Interviewer: The target is a predicted nucleic acid-binding protein with a PIN domain, from Halobacteria.

Its sequence: MSQNDWQESRPLVIDTNTALSGLIGGATRKLIVDLERDLRYPEPSFEEIRRNRGVIQERAGLSATAIDELIDRLFKNITLVPEADVLLQYRTAAEATSSHPDADQERQFEGRDEDDVVFLAAAIATGGDIWSDDKVFGHQDYASWFRTEDVIQHGGVEL

The starting nanobody, numbered sequentially like the target: EVQLVESGGGVVQPGGSLRLSCAASGFSFGLSSMSWVRQAPGKGPEWVSAISNLGDKTYYADSVKGRFTISRDNSKNTLYLQMNSLRPEDTALYYCAKDSRFFWMRYFDISSQGTLVTVSS

A model of the two together, with the target as the first chain:
Amino acid sequence: MSQNDWQESRPLVIDTNTALSGLIGGATRKLIVDLERDLRYPEPSFEEIRRNRGVIQERAGLSATAIDELIDRLFKNITLVPEADVLLQYRTAAEATSSHPDADQERQFEGRDEDDVVFLAAAIATGGDIWSDDKVFGHQDYASWFRTEDVIQHGGVEL
Amino acid sequence: EVQLVESGGGVVQPGGSLRLSCAASGFSFGLSSMSWVRQAPGKGPEWVSAISNLGDKTYYADSVKGRFTISRDNSKNTLYLQMNSLRPEDTALYYCAKDSRFFWMRYFDISSQGTLVTVSS
Repeated sequence: MSQNDWQESRPLVIDTNTALSGLIGGATRKLIVDLERDLRYPEPSFEEIRRNRGVIQERAGLSATAIDELIDRLFKNITLVPEADVLLQYRTAAEATSSHPDADQERQFEGRDEDDVVFLAAAIATGGDIWSDDKVFGHQDYASWFRTEDVIQHGGVEL
Repeated sequence: EVQLVESGGGVVQPGGSLRLSCAASGFSFGLSSMSWVRQAPGKGPEWVSAISNLGDKTYYADSVKGRFTISRDNSKNTLYLQMNSLRPEDTALYYCAKDSRFFWMRYFDISSQGTLVTVSS
């Protein structure tokens, strides 16, 4: 398990749940917008957000115009990690996450392991860390793992 | 955009075999789980089989388990379904699908017309 050593110079990969929380609003949106750290998100995962913008719109209670503007503004300060870079690290990340005992039970058909792998692969590819509230990232040694409460504590953003 | 083109359907007798293919483009095939879904005349869609992006985990509906084999070739962006011991109830329009998972929901992205399998004597 990597130590929680906040290093502002390292990229910070957000997961899909974090990105969705920012799109819905609240403290997570302000953290994403104001954090001084280099935020990253996998390009293939961003394509999925775009494909699902209608679901996000419905959940957030937004107009079609408003959801598109919100996505653009939230991702203005997030650098996408190219698909090729994610693919290059994918098997390494998959091996690091597949040995965890909790990974199997909720993920057999739903493909949840594959989503988590993408974010670790992006962190490995960029030499960065992970911002996620999913405990699965606490069971690998490639990247430091920060929950939202850790980002609040270390990030220097006034909420 | 997601593009999926199925082929390999046809008319076969009960007990026969077919191999379906699905050529994929417009998305990260090697990062995507894929599924086969079928729709019999007058019925709703039925999930048939799924495969993880690396191909190391495969899943089957009980109705096809032991008879169908899903596989993929990521170097060719192609998904396959080997169908053996076919039965009349397997008659359906078969679609490959990008198996999309988004936070709290899962859906199949089907952007094709499918390939028809008819099992009849």

All structures and outcomes here come from computation, not from experiment.

What happens in the first round, with the binder edits R101W and W104Y?

Designer: The pair is predicted to be harmful. Both positions lie in CDR3, the third binding loop. In the starting design, R101 rests against target E110 and R112 and hydrogen-bonds to the E110 backbone, while W104 covers target V55 and R59. The variant has no reliably modelled pose, so neither edit can be singled out. The starting design stays as the template.

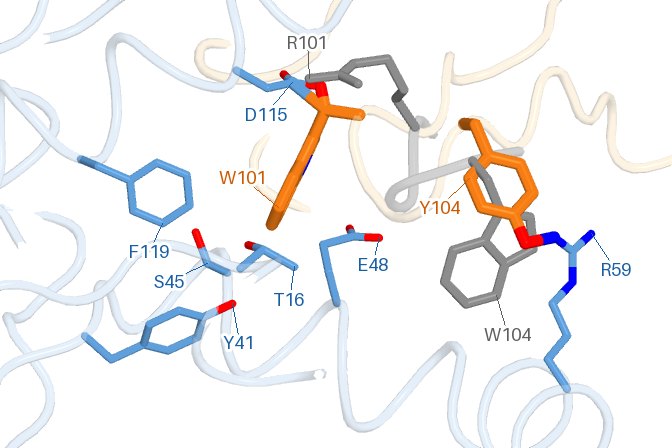
R101W and W104Y near target E48, R59 and D115, with old side chains gray, new ones orange and target residues blue. Each close-up shows one of several predicted models, with close polar atoms joined by dashes; the text counts only contacts that most of the models share.

Interviewer: What about N53A, in CDR2?

Designer: The predicted effect is strongly positive, and this becomes the template. N53 touches target Y90 and E114 and hydrogen-bonds to Y90. Alanine gives up that bond but keeps both neighbors, and its backbone now bonds to E114. The smaller side chain probably lets the loop settle closer to the glutamate.

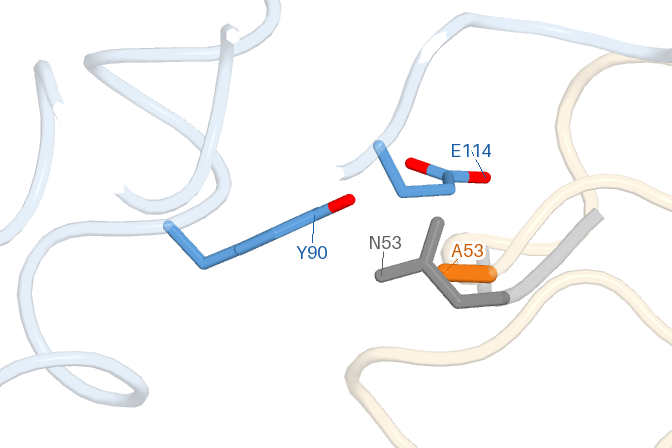
N53A beside target Y90 and E114.

Interviewer: How do L54V in CDR2 and M105D in CDR3 fare together?

Designer: They are predicted to be very harmful. Valine keeps the leucine's contacts with target Y90 and R91. Aspartate trades methionine's packing against target V55 for a salt bridge to R59, and binder R106 loses its own bridge to target E110. An exposed charge pair may be poor payment for nonpolar contact, though the shorter valine could also contribute.

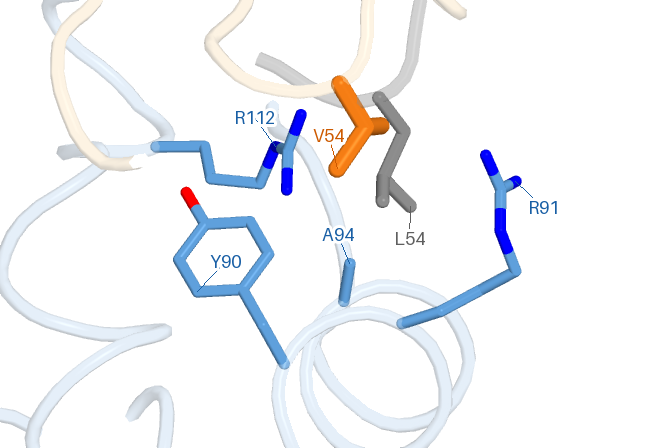
L54V with target Y90, R91 and A94.

Interviewer: And L31V in CDR1 with D56Y in CDR2?

Designer: The predicted effect is strongly negative. In the template, L31 nestles among target P44, V86, L87, Y90 and V118, and D56 pairs with target R112. The variant cannot be placed with confidence. Valine may underfill that hydrophobic patch, and tyrosine cannot form the salt bridge, but their shares of the loss are unknown.

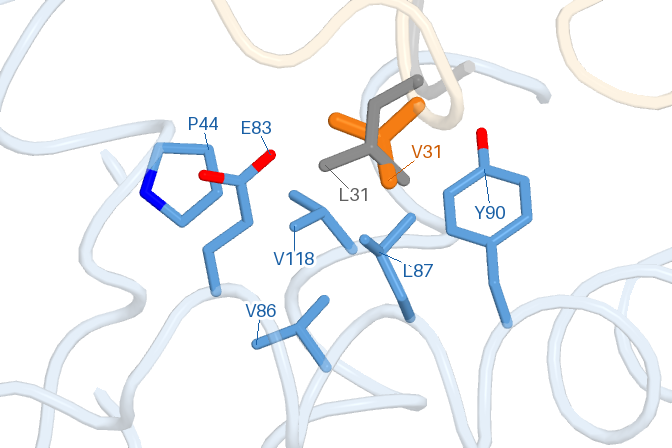
L31V among target P44, V86, L87, Y90 and V118.

Interviewer: What does L54Y do alongside Y107S, in CDR3?

Designer: This pair is predicted to be very harmful too. L54 lies against target Y90 and R91, whereas Y107 only grazes target E48 and N52. No dependable pose emerges for the variant. A bulky ring at 54 might crowd the target helix, or serine might deprive CDR3 of support.

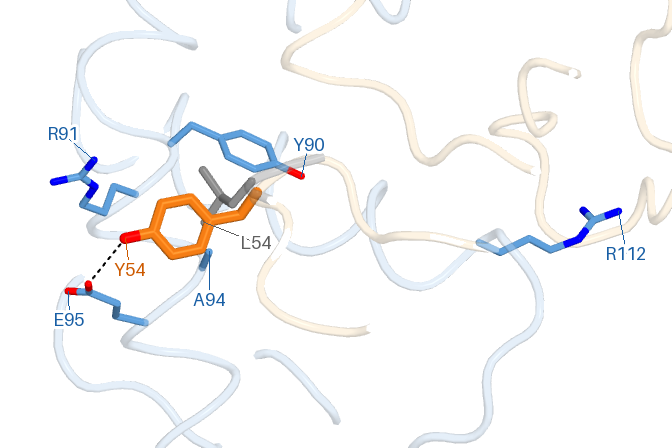
L54Y near target Y90, R91, A94 and E95.

Interviewer: What about F102L alone, in CDR3?

Designer: Its predicted effect is negative. The phenylalanine reaches L20, I49, N52 and I56 on the target's helices, and leucine retains only L20 and N52. Binder A53 also stops packing against target E114. Being hydrophobic seems insufficient here: the site apparently suits a broad ring that can reach the isoleucines.

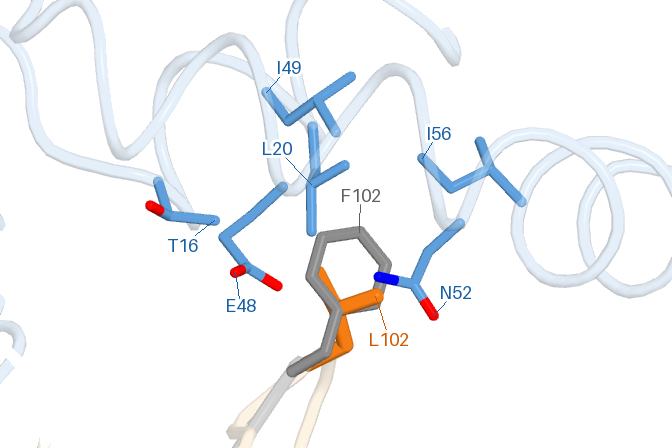
F102L among target L20, I49, N52 and I56.

Interviewer: And Y107I by itself?

Designer: It is predicted to be harmless, with no gain, so the template keeps tyrosine. A faint touch on target E48 and N52 becomes a faint touch on N52, which suggests a peripheral position. Binder A53's packing against target E114 and binder R106's salt bridge to target E110 both disappear at no evident cost.

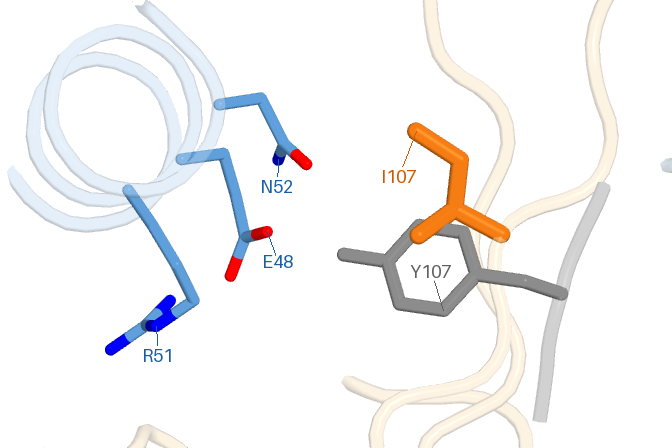
Y107I beside target E48, R51 and N52.

Interviewer: The next round combines S28N in CDR1 with D109L near the end of CDR3. What follows?

Designer: The combination is predicted to be harmful. Asparagine preserves serine's hydrogen bond to target E83 and adds some packing there. Binder D109 has no lasting contact with the target, and leucine merely brushes target R51. These contacts do not explain the decline.

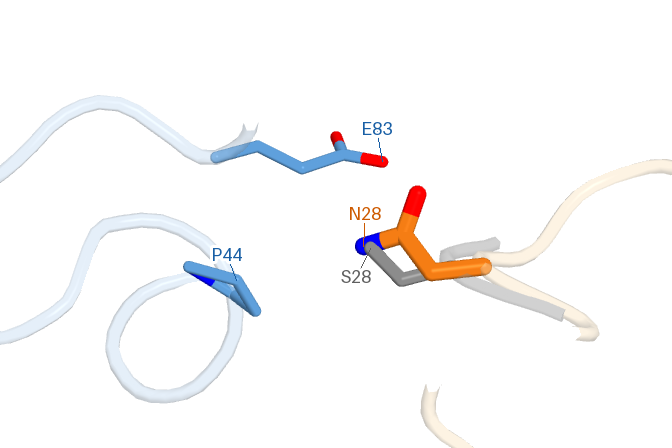
S28N with target P44 and E83.

Interviewer: How about A53G with Y107F?

Designer: The predicted effect is negative. Glycine keeps the backbone bond to target E114 but loses alanine's packing against Y90 and E114. F107 hardly meets target N52, and binder F103 gains contact with target I24. Since position 107 tolerates isoleucine, I suspect the missing methyl group or a looser loop at 53, though this round does not isolate it.

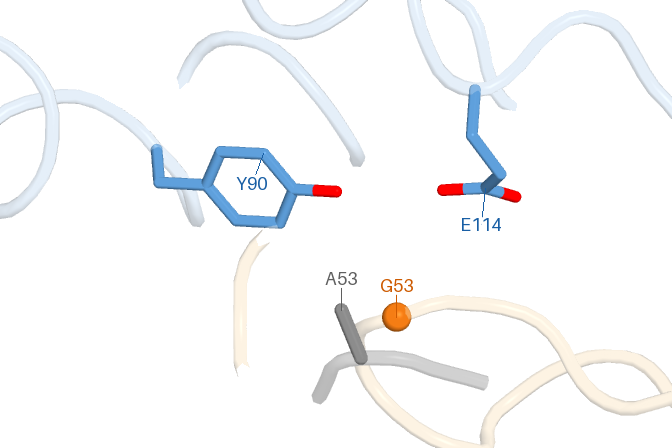
A53G next to target Y90 and E114.

Interviewer: And A53Y at the same position?

Designer: That is predicted to be very harmful. Alanine fits against target Y90 and E114, while the tyrosine variant yields no trustworthy pose. Given that alanine also outranks asparagine, the likely explanation is a tight space with room for little more than a methyl group.

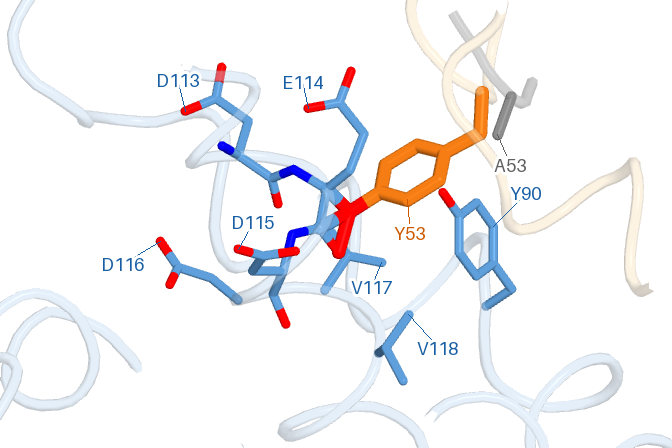
A53Y near target Y90, E114 and V118.

Interviewer: What comes of L31M together with S52Y, in CDR2?

Designer: The predicted effect is neutral, and neither edit is kept. Methionine holds all of leucine's contacts and also reaches target E83. Binder S52 only skims target R112 and E114, whereas tyrosine leans on F109 and R112. Binder A50 gains contact with target F109, while A53 loses its packing against target E114. Broader contact does not necessarily improve a design.

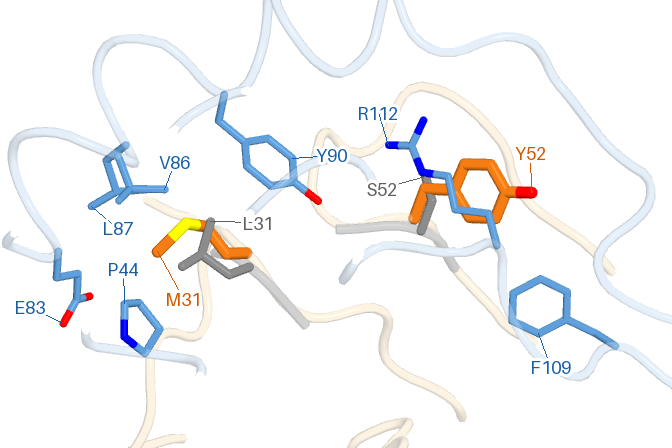
L31M and S52Y with target P44, L87, Y90, F109 and R112.

Interviewer: What if S33R, in CDR1, accompanies Y107I?

Designer: The pair is predicted to be helpful, and both edits enter the template. S33 hydrogen-bonds to target E114. Arginine instead lies along E114 and stretches to bond with the backbone of target Q108. Binder W47 and Y60 also engage Q108, although A53 and R106 lose packing against target E114 and E110, respectively. I107 remains marginal, and Y107I alone is neutral on the same template, so the gain probably comes from arginine's reach into this target loop.

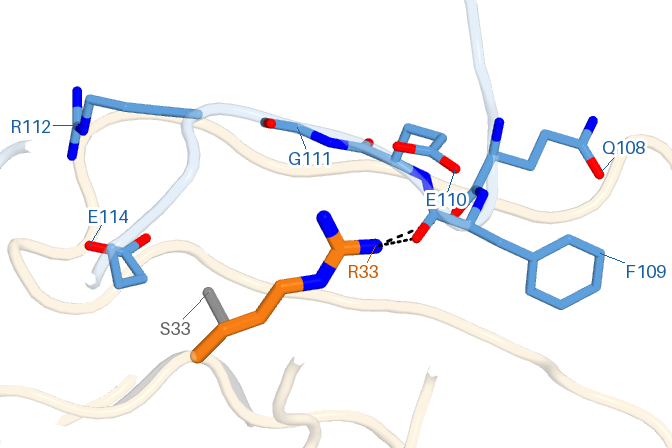
S33R along target Q108, F109, E110 and E114.

Interviewer: What does F27M do, also in CDR1?

Designer: It is predicted to be harmful. The phenylalanine lightly touches target R51, and methionine makes no stable contact. Binder R33 and R106 lose hydrogen bonds to the backbone of target Q108 and F109, while binder S52 gains one to target R112. The ring may help shape CDR1 from within, which would make the effect indirect.

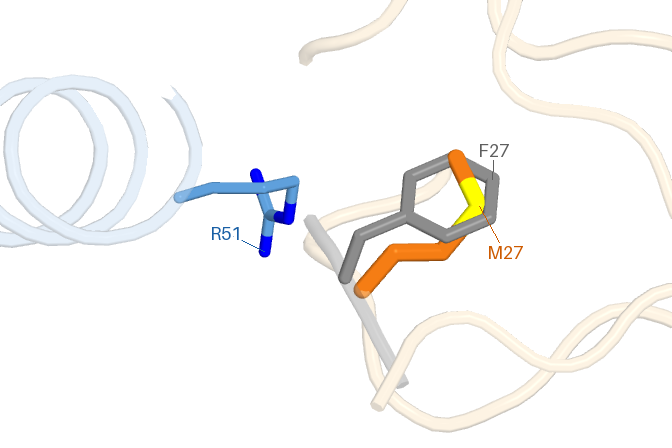
F27M beside target R51.

Interviewer: And the CDR3 neighbors, F103Y and W104G?

Designer: Their predicted effect is positive, so the template takes both. F103 touches target L20 and R59. Tyrosine keeps those, adds V55 and I56, and bonds to R59 through its backbone. Glycine gives up tryptophan's contact with R59, perhaps freeing the loop to seat the neighboring ring, but the edits cannot be credited separately. Binder R33 also gains packing against target F109. The bonds to target Q108 and F109 lost with F27M vanish here too, so they seem dispensable.

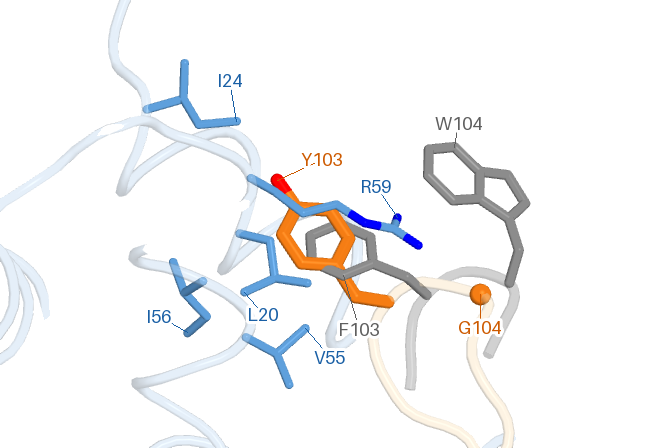
F103Y and W104G with target L20, V55, I56 and R59.

Interviewer: How does R106Y fare, further along that loop?

Designer: The predicted effect is negative. Arginine rests against target F109, while tyrosine finds no steady partner, and a new contact between binder L31 and target V118 does not compensate. A long, flexible, positive side chain probably suits this acidic target loop better than a stiff ring.

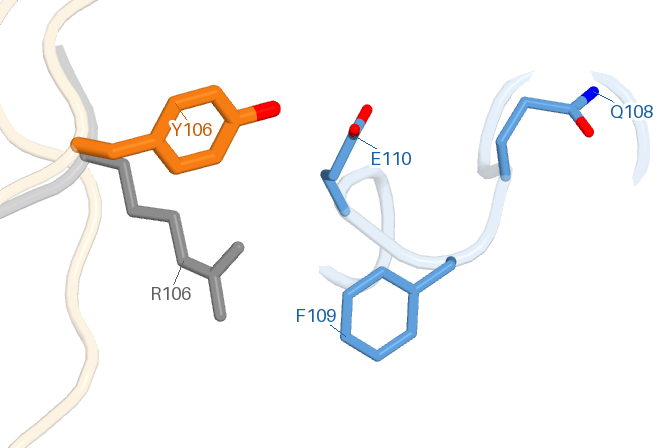
R106Y near target Q108, F109 and E110.

Interviewer: What about S52K with R101W?

Designer: They are predicted to be harmless but no better, leaving the template unchanged. Binder S52 and R101 scarcely reach the target here. Lysine forms a salt bridge with target D113 and packs against E114, and tryptophan lies on target E110 and R112. Meanwhile binder R33 shifts from target F109 to Q108 and G111, binder D56 loses its bridge to target R112, and R106 leaves target F109. The gains and losses plausibly cancel.

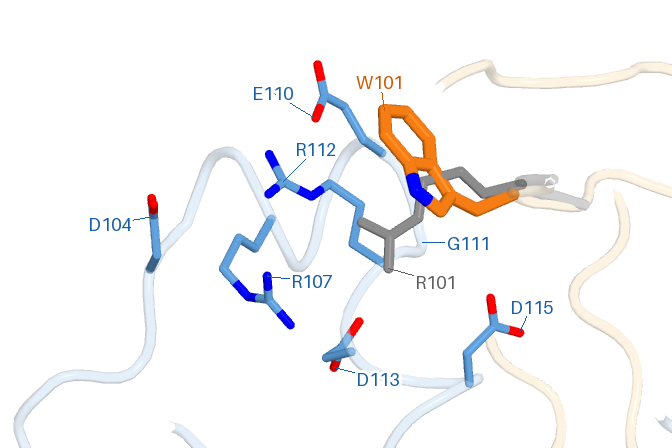
R101W among target E110, R112, D113 and D115.

Interviewer: And S28E?

Designer: It is predicted to be harmful. Serine hydrogen-bonds to target E83. Glutamate touches E83 and L87, but loses that bond and puts one negative charge beside another, so repulsion is the likely cause.

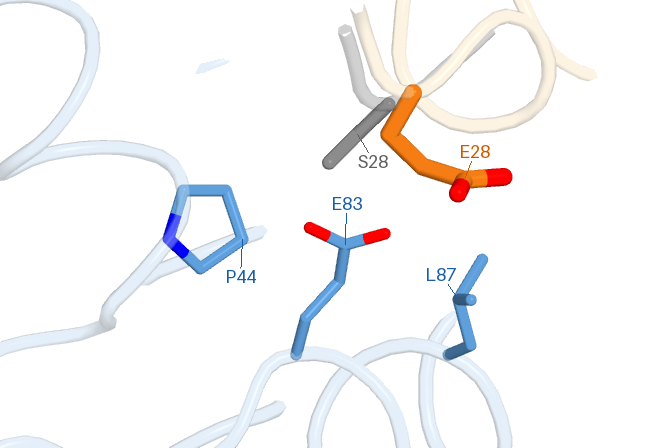
S28E with target P44, E83 and L87.

Interviewer: Which design ranks highest overall?

Designer: The one carrying S33R, N53A, F103Y, W104G and Y107I. It is predicted to be far better than the start, and its interface is modelled with confidence.

Its sequence: EVQLVESGGGVVQPGGSLRLSCAASGFSFGLSRMSWVRQAPGKGPEWVSAISALGDKTYYADSVKGRFTISRDNSKNTLYLQMNSLRPEDTALYYCAKDSRFYGMRIFDISSQGTLVTVSS

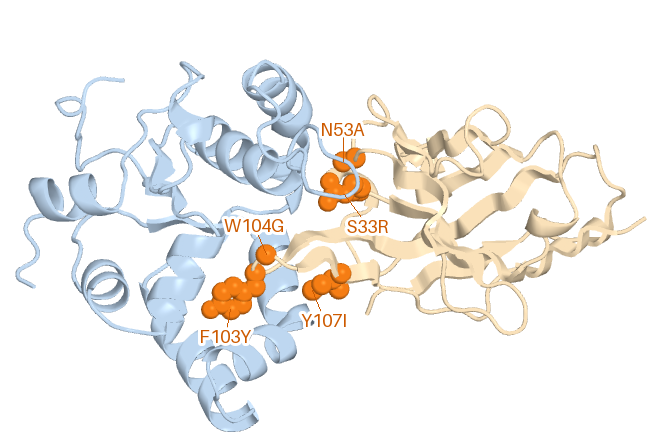
The whole final complex, with the target pale blue, the binder pale orange and side chains that differ from the start as orange spheres.

Interviewer: What does this target want from a binder?

Designer: The predictions favor close nonpolar packing on two helical patches. On one, binder F102 and Y103 spread aromatic rings over target L20, I49, N52, V55, I56 and R59, with G104 beside them and M105 against V55. On the other, binder L31 meets target P44, V86, L87 and Y90, while A53 and L54 flank Y90. Methionine appears acceptable at 31, and alanine is the best residue tried at 53.

Around these patches, they favor complementary polar partners: binder S28 with target E83, and arginines at 33 and 106 against the target loop holding F109, which binder W47 and Y59 also touch. Binder D56 and K98 form salt bridges with target R112 and E48, though neither is tested alone. Position 107 accepts tyrosine or isoleucine.

The predictions disfavor bulk at binder position 53, a negative charge at 28, tyrosine at 106, and losing the ring at 27 or 102. On the weaker evidence of paired edits, they also argue against shortening L31 or L54, or replacing M105 with an acid.